Student: The target is a YHS domain-containing protein from Actinomycetes: MAHEHNHDHGHEHAHGGHSHTPAAAPGEELAQCPVMPGSMAVKAEAEAAGLVREYEGTTYYLCCDACAPMFDADPAQYVGA

The starting antibody Fv is: VH: QVQLQESGAEVMKPGASVKISCKATGYDFTASLLEWVKQRPGHGLEWIGEIIIIHGITYYNEKFKGKATFTADTSSNTAYMQLSSLTSEDSAVYYCARYNIANTYWGQGTTLTVSS VL: DIELTQSPATLSVTPGDSVSLSCRASQSVEKFLHWYQQKSHESPRLLIKYASTRASGIPSRFSGSGSGTDFTLSINSVETEDFGMYFCQQRGVLPKTFGGGTKLEIK

Modelled complex:
């Protein structure tokens, strides 16, 4: 975790407890994948990887490479949820 | 914390079938792309295929079609790979892995030995 | 199937050296290439995703570059914990094939 940890970038609480929050970097913006609801994508990483789609004026962020061909074959199936 | 715990090592005879399990904890199991990988000394890593659990969709490497079958049990958060008609070529370490653009996790590996 | 050719097969280094590992694909996989490290008796660990993005928790001495067919993993100032196997994997075309690996060993 780059600075993990988030504030000292350790992954440990200063007072001895532990955070159970997943180690997302501060300032990272997340989006829910339309193909796998409940799976989150980091928007900047999806953009860099080419895992972003436009459909009917809305931008969608995909959480993995397997989602791309599924979305591309029938986006309407996934965006109506 | 995502963890993938695979079943223990197996010793099998040629012609048998085996089912390797991969239990997920610390994550929404249904919101997962889960992949299976074979590793043999001298043969490197081979992608066996994947299952998109929420949709029940599987993709197999053609080399493993008829050999490997993927299933998942969402009530126990466990994925399975069955290997059929075992031969010595199936002796390997088998990994499950969960892929997401944010992070990827691998199981500890299951060693399969097929010997007569 | 897309073949991934990794070179060199073995790379012997002294801690503190900087090195580059090559992965070449038989056809373009765009940016869909991952790099993994595997130490003895351990599972693979993702280092670089989609050619150039470091995975979470990976030290900044690791970096990746390339697109299309030619990819490089760079390690600046190798540390003793870095020795082991390094694999590339393409994820652009099914099946998602791996390269044969480069062994990084401490001289």
């Amino acid at each position: 975790m780059a600075h993990e940890h988030n504030h000292d970038h350790g992954h440990e609480h200063a007072h001895g407890g532990h955070s159970h929050t997943p180690a997302a970097a501060p300032g990272e913006e997340l989006a829910q994948c339309p193909v796998m609801p409940g799976s989150m994508a980091v928007k900047a990483e999806a953009e860099a990887a080419g895992l972003v789609r436009e459909y009917e004026g809305t931008t969608y962020y995909l959480c993995c490479d397997a989602c791309a061909p599924m979305f591309d074959a029938d986006p309407a199936q996934y965006v109506g949820a | 914390q995502v963890q993938l715990q695979e079943s223990g090592a197996e010793v099998m005879k040629p012609g048998a079938s085996v089912k390797i399990s991969c239990k997920a904890t610390g994550y929404d199991f249904t919101a997962s792309l889960l992949e299976w990988v074979k590793q043999r000394p001298g043969h490197g890593l081979e992608w066996i295929g994947e299952i998109i659990i929420i949709h029940g969709i599987t993709y197999y490497n053609e080399k493993f079609k008829g050999k490997a079958t993927f299933t998942a049990d969402t009530s126990s958060n466990t994925a399975y790979m069955q290997l059929s008609s075992l031969t010595s070529e199936d002796s390997a370490v088998y990994y499950c892995a969960r892929y997401n653009i944010a992070n990827t996790y691998w199981g500890q590996g299951t060693t399969l030995t097929v010997s007569s | 199937d897309i073949e991934l050719t990794q070179s060199p097969a073995t790379l012997s280094v002294t801690p503190g050296d900087s090195v580059s590992l090559s992965c070449r694909a038989s056809q373009s996989v765009e940016k869909f290439l991952h790099w993994y490290q595997q130490k003895s008796h351990e599972s693979p660990r993702l280092l670089i995703k989609y050619a150039s993005t470091r995975a979470s928790g990976i030290p900044s001495r690791f970096s990746g570059s390339g697109s299309g067919t030619d990819f490089t993993l760079s390690i600046n100032s190798v540390e003793t914990e870095d020795f082991g196997m390094y694999f590339c994997q393409q994820r652009g075309v099914l099946p998602k094939t791996f390269g044969g690996g480069t062994k990084l060993e401490i001289k």

Tutor: All structures and effects of edits here are inferred from a model's predictions, not measured.

Student: Numbering sequentially along each chain, what happens with heavy asparagine 100 to glutamine and light threonine 53 to isoleucine?

Tutor: This mutant is predicted to bind better and becomes the incumbent, carrying both edits forward. In CDR-H3, Gln100 keeps the hydrogen bond to target Ser39 but loses the one to the Met40 backbone. In CDR-L2, Ile53 still rests against target Glu45 and also reaches Ala48. A larger nonpolar side chain may cover that helix better, though either edit could be responsible.

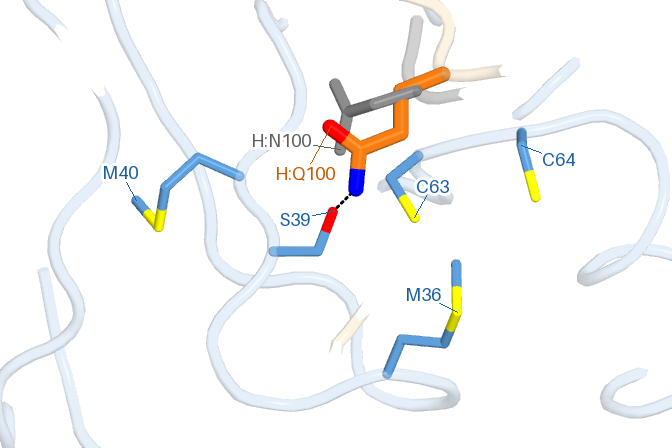
Heavy asparagine 100 to glutamine near target Ser39 and Met40, with the old side chain gray, the new orange and target residues blue. The close-ups each come from a single predicted structure, whose polar contacts are dashed; the description keeps to bonds found in a majority of the models.

Student: What about heavy aspartate 28 to serine, light lysine 31 to leucine and light arginine 91 to asparagine?

Tutor: They are predicted to weaken binding greatly, and the model finds no reliable arrangement. Heavy Asp28 and light Lys31 only graze the target, whereas light Arg91, in CDR-L3, forms a salt bridge with target Asp65. Asparagine is shorter and uncharged, so losing that pairing is the likeliest cause.

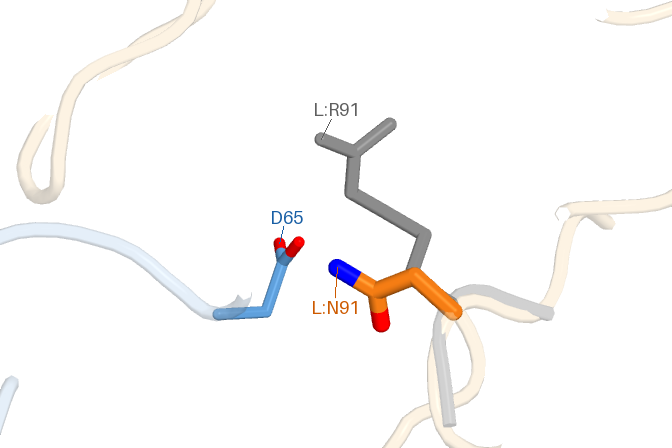
Light arginine 91 to asparagine, overlaid on the incumbent's pose beside target Asp65.

Student: And heavy aspartate 28 to tyrosine with light lysine 96 to isoleucine?

Tutor: The pair is far less likely to bind, by the model, and its placement is uncertain. Light Lys96 supplies another salt bridge to target Asp65. Isoleucine would leave that carboxylate facing hydrocarbon, although the heavy edit could also contribute.

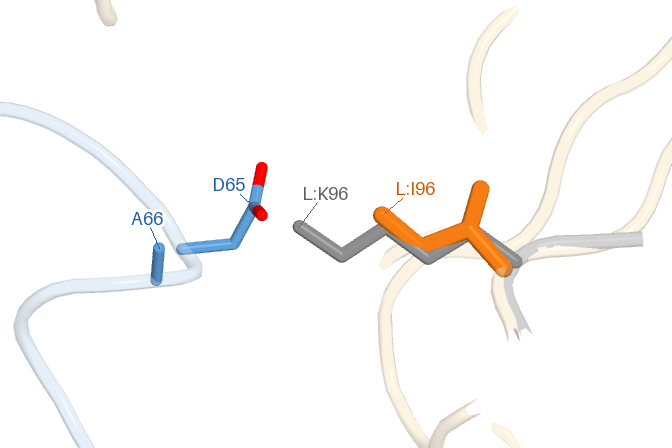
Light lysine 96 to isoleucine, overlaid on the incumbent's pose near target Asp65 and Ala66.

Student: How do heavy leucine 33 to phenylalanine, light tyrosine 50 to leucine and light isoleucine 53 to threonine fare?

Tutor: They are predicted to be strongly deleterious, leaving no dependable pose. Light Tyr50, in CDR-L2, lies against target Ala49 and Leu51 and hydrogen-bonds to both the side chain and backbone of Asp65. Leucine cannot make those bonds. Phenylalanine might also crowd target Cys64 and Ala66, where heavy Leu33 sits, and light Thr53 may forfeit the Ala48 contact.

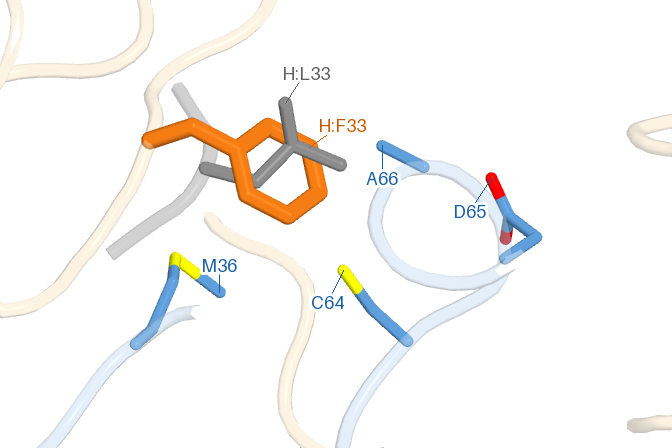
Heavy leucine 33 to phenylalanine, overlaid on the incumbent's pose near target Cys64 and Ala66.

Student: Suppose the heavy chain takes glycine 26 to aspartate, serine 32 to arginine and tyrosine 99 to arginine.

Tutor: That is predicted to be about neutral, so the incumbent stays. All three original residues make only glancing contact. Heavy Arg32 and Arg99 now hydrogen-bond to the target backbone at Pro37 and Cys63, respectively. But the binder shifts, with heavy Ala31 leaving target Gly38 and Ser39, and heavy Leu33 leaving Cys64. The gains and losses may cancel.

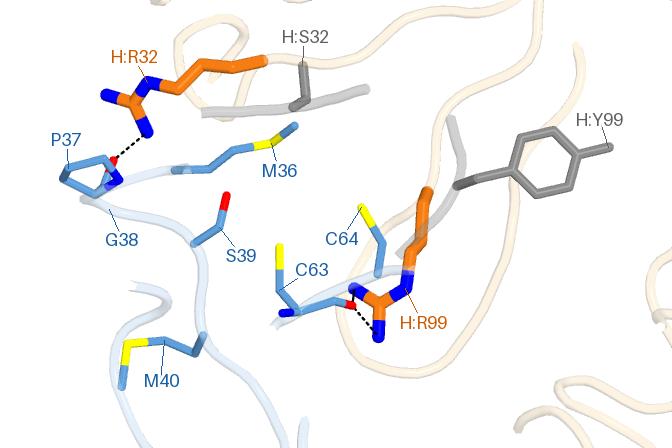
Heavy tyrosine 99 to arginine and serine 32 to arginine, near target Pro37, Cys63 and Cys64.

Student: What of heavy glutamate 50 to methionine, heavy isoleucine 101 to phenylalanine and light lysine 49 to tyrosine?

Tutor: This mutant is predicted to bind much worse, and the model cannot place it with confidence. Heavy Ile101 nestles among target Ala41, Glu45, Ala46 and Cys63, with a backbone-to-backbone hydrogen bond to Cys63. A ring may not fit there. Tyrosine also removes the charge that lets light Lys49, a framework residue, pair with target Glu45. Heavy Glu50 merely brushes the target.

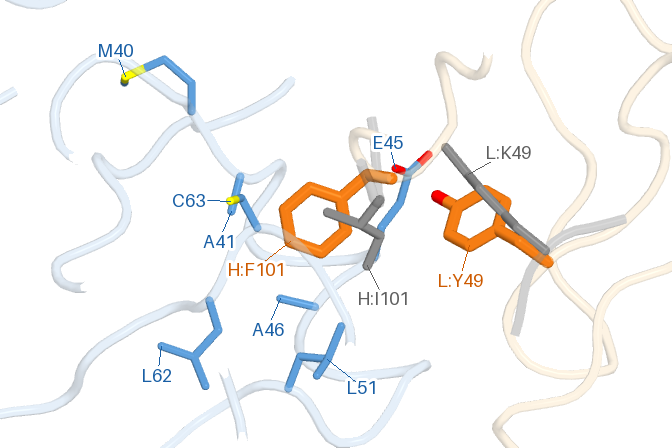
Heavy isoleucine 101 to phenylalanine and light lysine 49 to tyrosine, overlaid on the incumbent's pose near target Glu45 and Cys63.

Student: And heavy glutamine 100 to asparagine with light tyrosine 50 to arginine?

Tutor: Binding is predicted to weaken sharply, with no trustworthy pose. Heavy Asn100 hydrogen-bonded to the target in the starting design, so suspicion falls mainly on light Arg50. Its charge might suit target Asp65, but a flexible chain probably cannot replace a ring seated against Ala49 and Leu51.

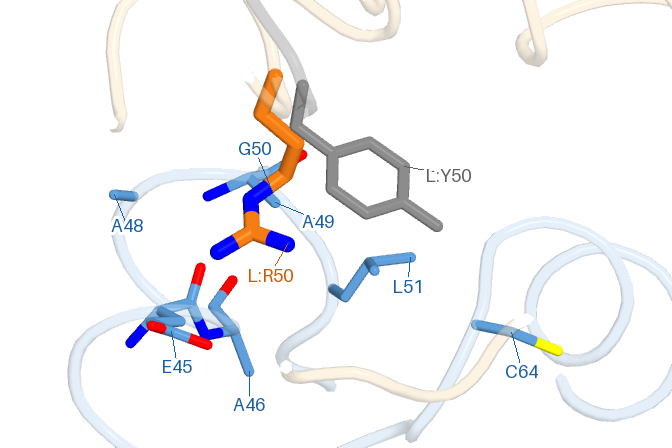
Light tyrosine 50 to arginine, overlaid on the incumbent's pose near target Ala49 and Leu51.

Student: What about heavy leucine 33 to isoleucine and heavy alanine 102 to valine?

Tutor: The mutant is predicted to bind about equally well and is not kept. Heavy Ile33 trades target Cys64 and Ala66 for Met36, and heavy Val102 meets target Ala23. Heavy Ile52 loses Met36 and heavy Gln100 loses its Ser39 bond, but heavy Glu35 no longer sits close to the like-charged target Asp65. These changes seem to balance.

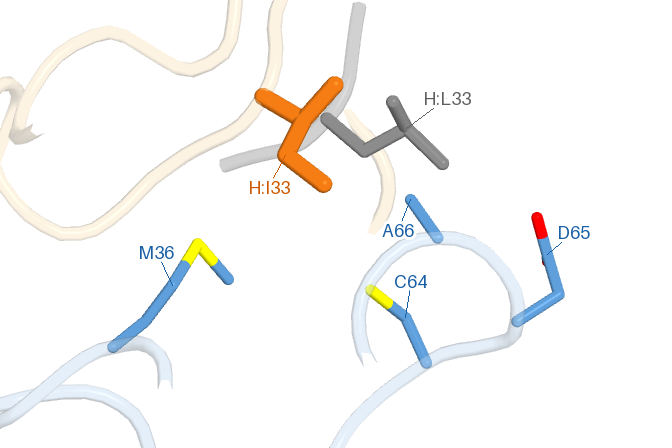
Heavy leucine 33 to isoleucine, near target Met36, Cys64 and Ala66.

Student: How about light phenylalanine 32 to valine and light arginine 91 to proline?

Tutor: By the model, this mutant is much less likely to bind, and no convincing complex emerges. Light Phe32, in CDR-L1, leans on target Leu51, which valine may be too short to reach. Proline cannot keep the salt bridge to target Asp65 and may distort CDR-L3.

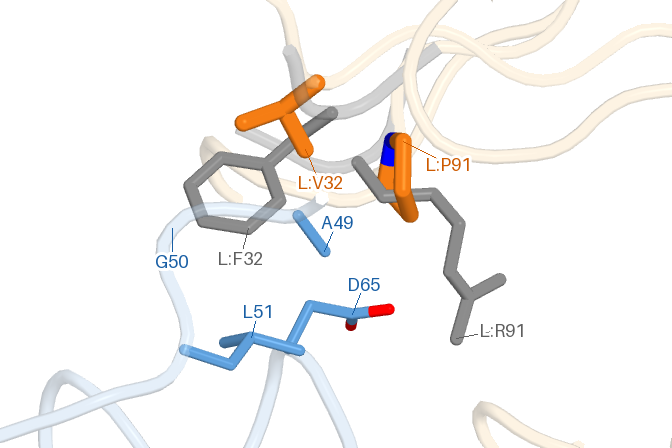
Light phenylalanine 32 to valine and arginine 91 to proline, overlaid on the incumbent's pose near target Leu51 and Asp65.

Student: Take heavy glycine 56 to asparagine, tyrosine 99 to methionine and asparagine 103 to histidine.

Tutor: These are predicted to be beneficial, and all three pass into the new incumbent. Heavy positions 56 and 103 have no consistent target contact before or after, and Met99 only skims target Cys64, as tyrosine did. Nearby, heavy Gln100 gains contact with target Met36 while heavy Ile101 loses Ala46. CDR-H3 may settle differently, but the contacts don't really explain the gain.

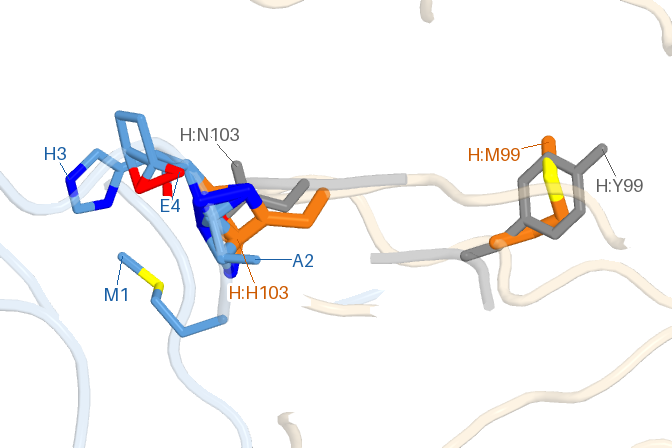
Heavy asparagine 103 to histidine and tyrosine 99 to methionine, with target Met1 through Glu4.

Student: And light lysine 31 to arginine with light tyrosine 50 to serine?

Tutor: The mutant is predicted to bind far worse and has no well-defined pose. Light position 31 is peripheral and keeps its charge, which points to position 50. Serine retains a hydroxyl, but probably cannot reach target Asp65 or cover Ala49 and Leu51 as tyrosine does.

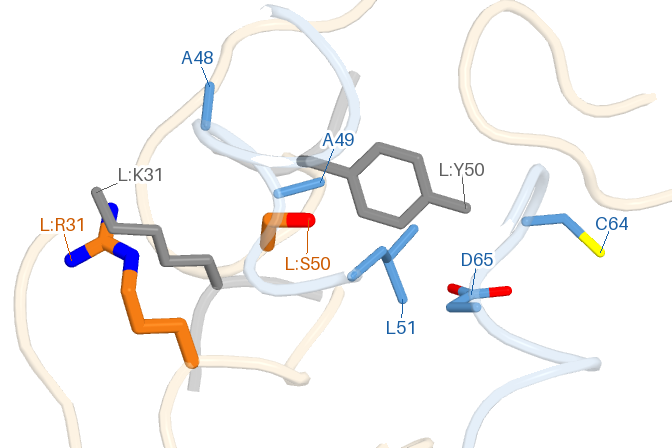
Light tyrosine 50 to serine and lysine 31 to arginine, near target Ala49, Leu51 and Asp65.

Student: What happens with heavy threonine 30 to arginine, heavy alanine 102 to leucine and light phenylalanine 32 to tyrosine?

Tutor: They are predicted to be roughly neutral, leaving the incumbent in place. Light Tyr32 keeps the ring against target Leu51 and also touches Asp65. Heavy Leu102 meets target Pro22 and Met40, while heavy position 30 stays out of steady contact. These sites seem to accommodate extra bulk without rewarding it.

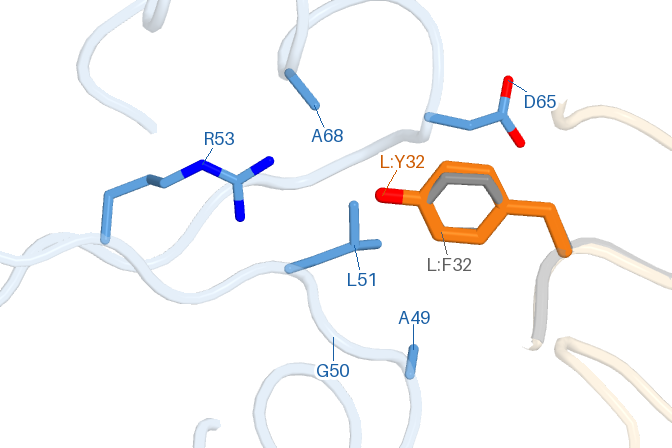
Light phenylalanine 32 to tyrosine near target Leu51 and Asp65, with the incumbent overlaid on the mutant's pose.

Student: What about heavy glutamine 100 to asparagine, heavy histidine 103 to asparagine and light isoleucine 53 to threonine?

Tutor: Restoring these starting residues is predicted to be highly deleterious, and the pose becomes unreliable. The shorter side chains may give up heavy Gln100's contact with target Met36 and light Ile53's with Ala48. Heavy His103 has no stable contact to lose. At least one of the three appears to matter, but we cannot tell which.

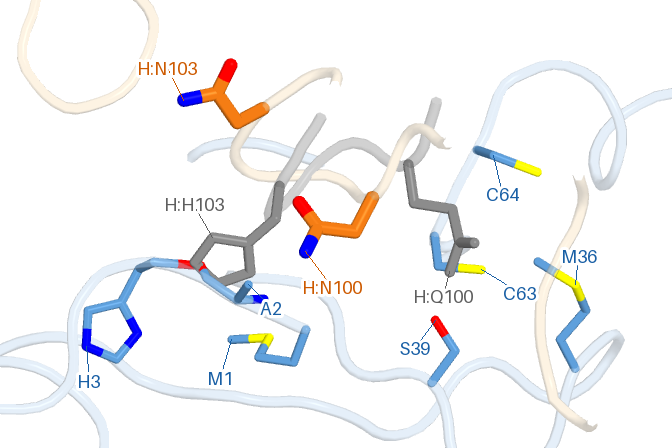
Heavy glutamine 100 to asparagine and histidine 103 to asparagine, overlaid on the incumbent's pose with target His3, Met36 and Ser39.

Student: And heavy aspartate 28 to tryptophan, heavy isoleucine 54 to alanine and light isoleucine 53 to glutamine?

Tutor: Together they are predicted to weaken binding greatly. Heavy Trp28 finds target His20, but the binder moves. Heavy Ala54, in CDR-H2, loses isoleucine's contact with target Met36, and heavy Ile52 and Gln100 come off that methionine too. Light Gln53 only grazes the helix that isoleucine covered. Lost nonpolar packing at both sites is a plausible cause.

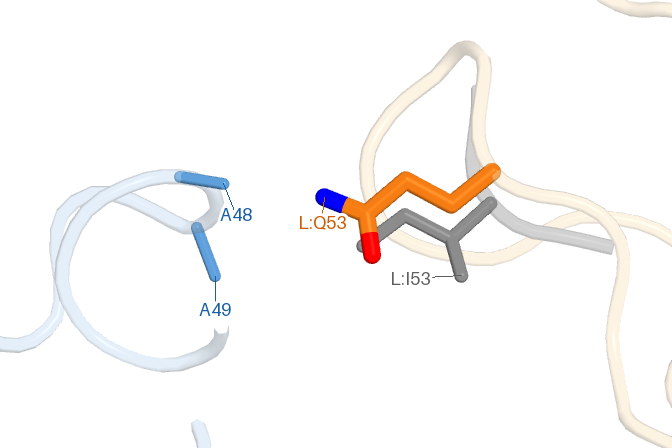
Light isoleucine 53 to glutamine near target Ala48 and Ala49, with the incumbent overlaid on the mutant's pose.

Student: How do heavy serine 32 to asparagine, heavy isoleucine 57 to threonine and light lysine 49 to aspartate fare?

Tutor: This mutant is predicted to bind much worse. Both heavy positions remain marginal, but light Asp49 loses the salt bridge to target Glu45 and may repel it. The pose shifts, and heavy Gln100 exchanges target Met36 and Ser39 for the Met40 backbone. The charge reversal is the leading suspect.

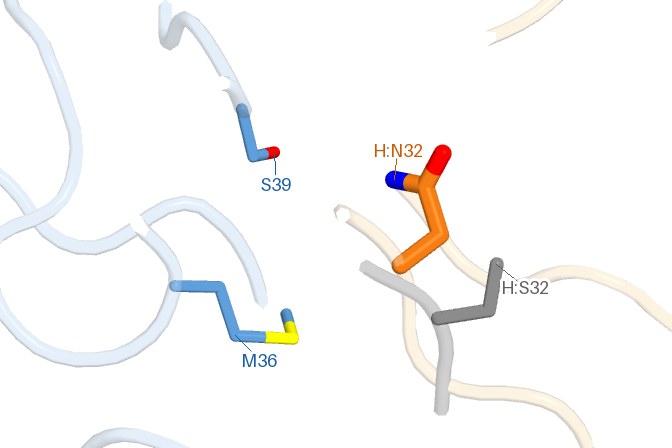
Heavy serine 32 to asparagine, near target Met36 and Ser39.

Student: Which design is best overall?

Tutor: The incumbent with heavy Asn56, Met99, Gln100 and His103 and light Ile53. It is predicted to bind far better than the start, with a confidently modelled interface: VH: QVQLQESGAEVMKPGASVKISCKATGYDFTASLLEWVKQRPGHGLEWIGEIIIIHNITYYNEKFKGKATFTADTSSNTAYMQLSSLTSEDSAVYYCARMQIAHTYWGQGTTLTVSS VL: DIELTQSPATLSVTPGDSVSLSCRASQSVEKFLHWYQQKSHESPRLLIKYASIRASGIPSRFSGSGSGTDFTLSINSVETEDFGMYFCQQRGVLPKTFGGGTKLEIK

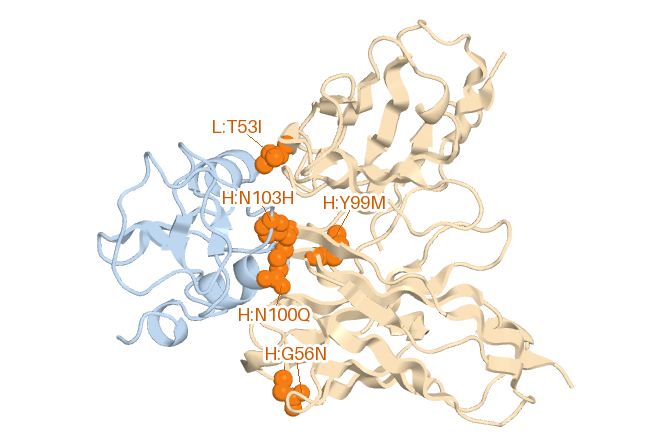
The final complex, with the target pale blue, the binder pale orange and side chains that differ from the start as orange spheres.

Student: So what does this target want from a binder?

Tutor: The predictions favor positive partners for its acids: light Arg91 and Lys96 for target Asp65, and light Lys49 for Glu45. They favor tyrosine at light 50, combining packing with hydrogen bonds, and an aromatic ring at light 32 against target Leu51.

Elsewhere they favor aliphatic side chains: heavy Ile101 beside target Cys63, heavy Leu33 or Ile33, heavy Ile52 and Ile54 on target Met36, and light Ile53 on Ala48. Heavy Gln100 and His55 add hydrogen bonds to target Ser39 and the Val35 backbone.

They argue against removing those positive charges, replacing light Tyr50, or putting rings at heavy 33 and 101, and extra contacts at the rim offer little. Since every mutant combines edits, each single-position preference remains an inference.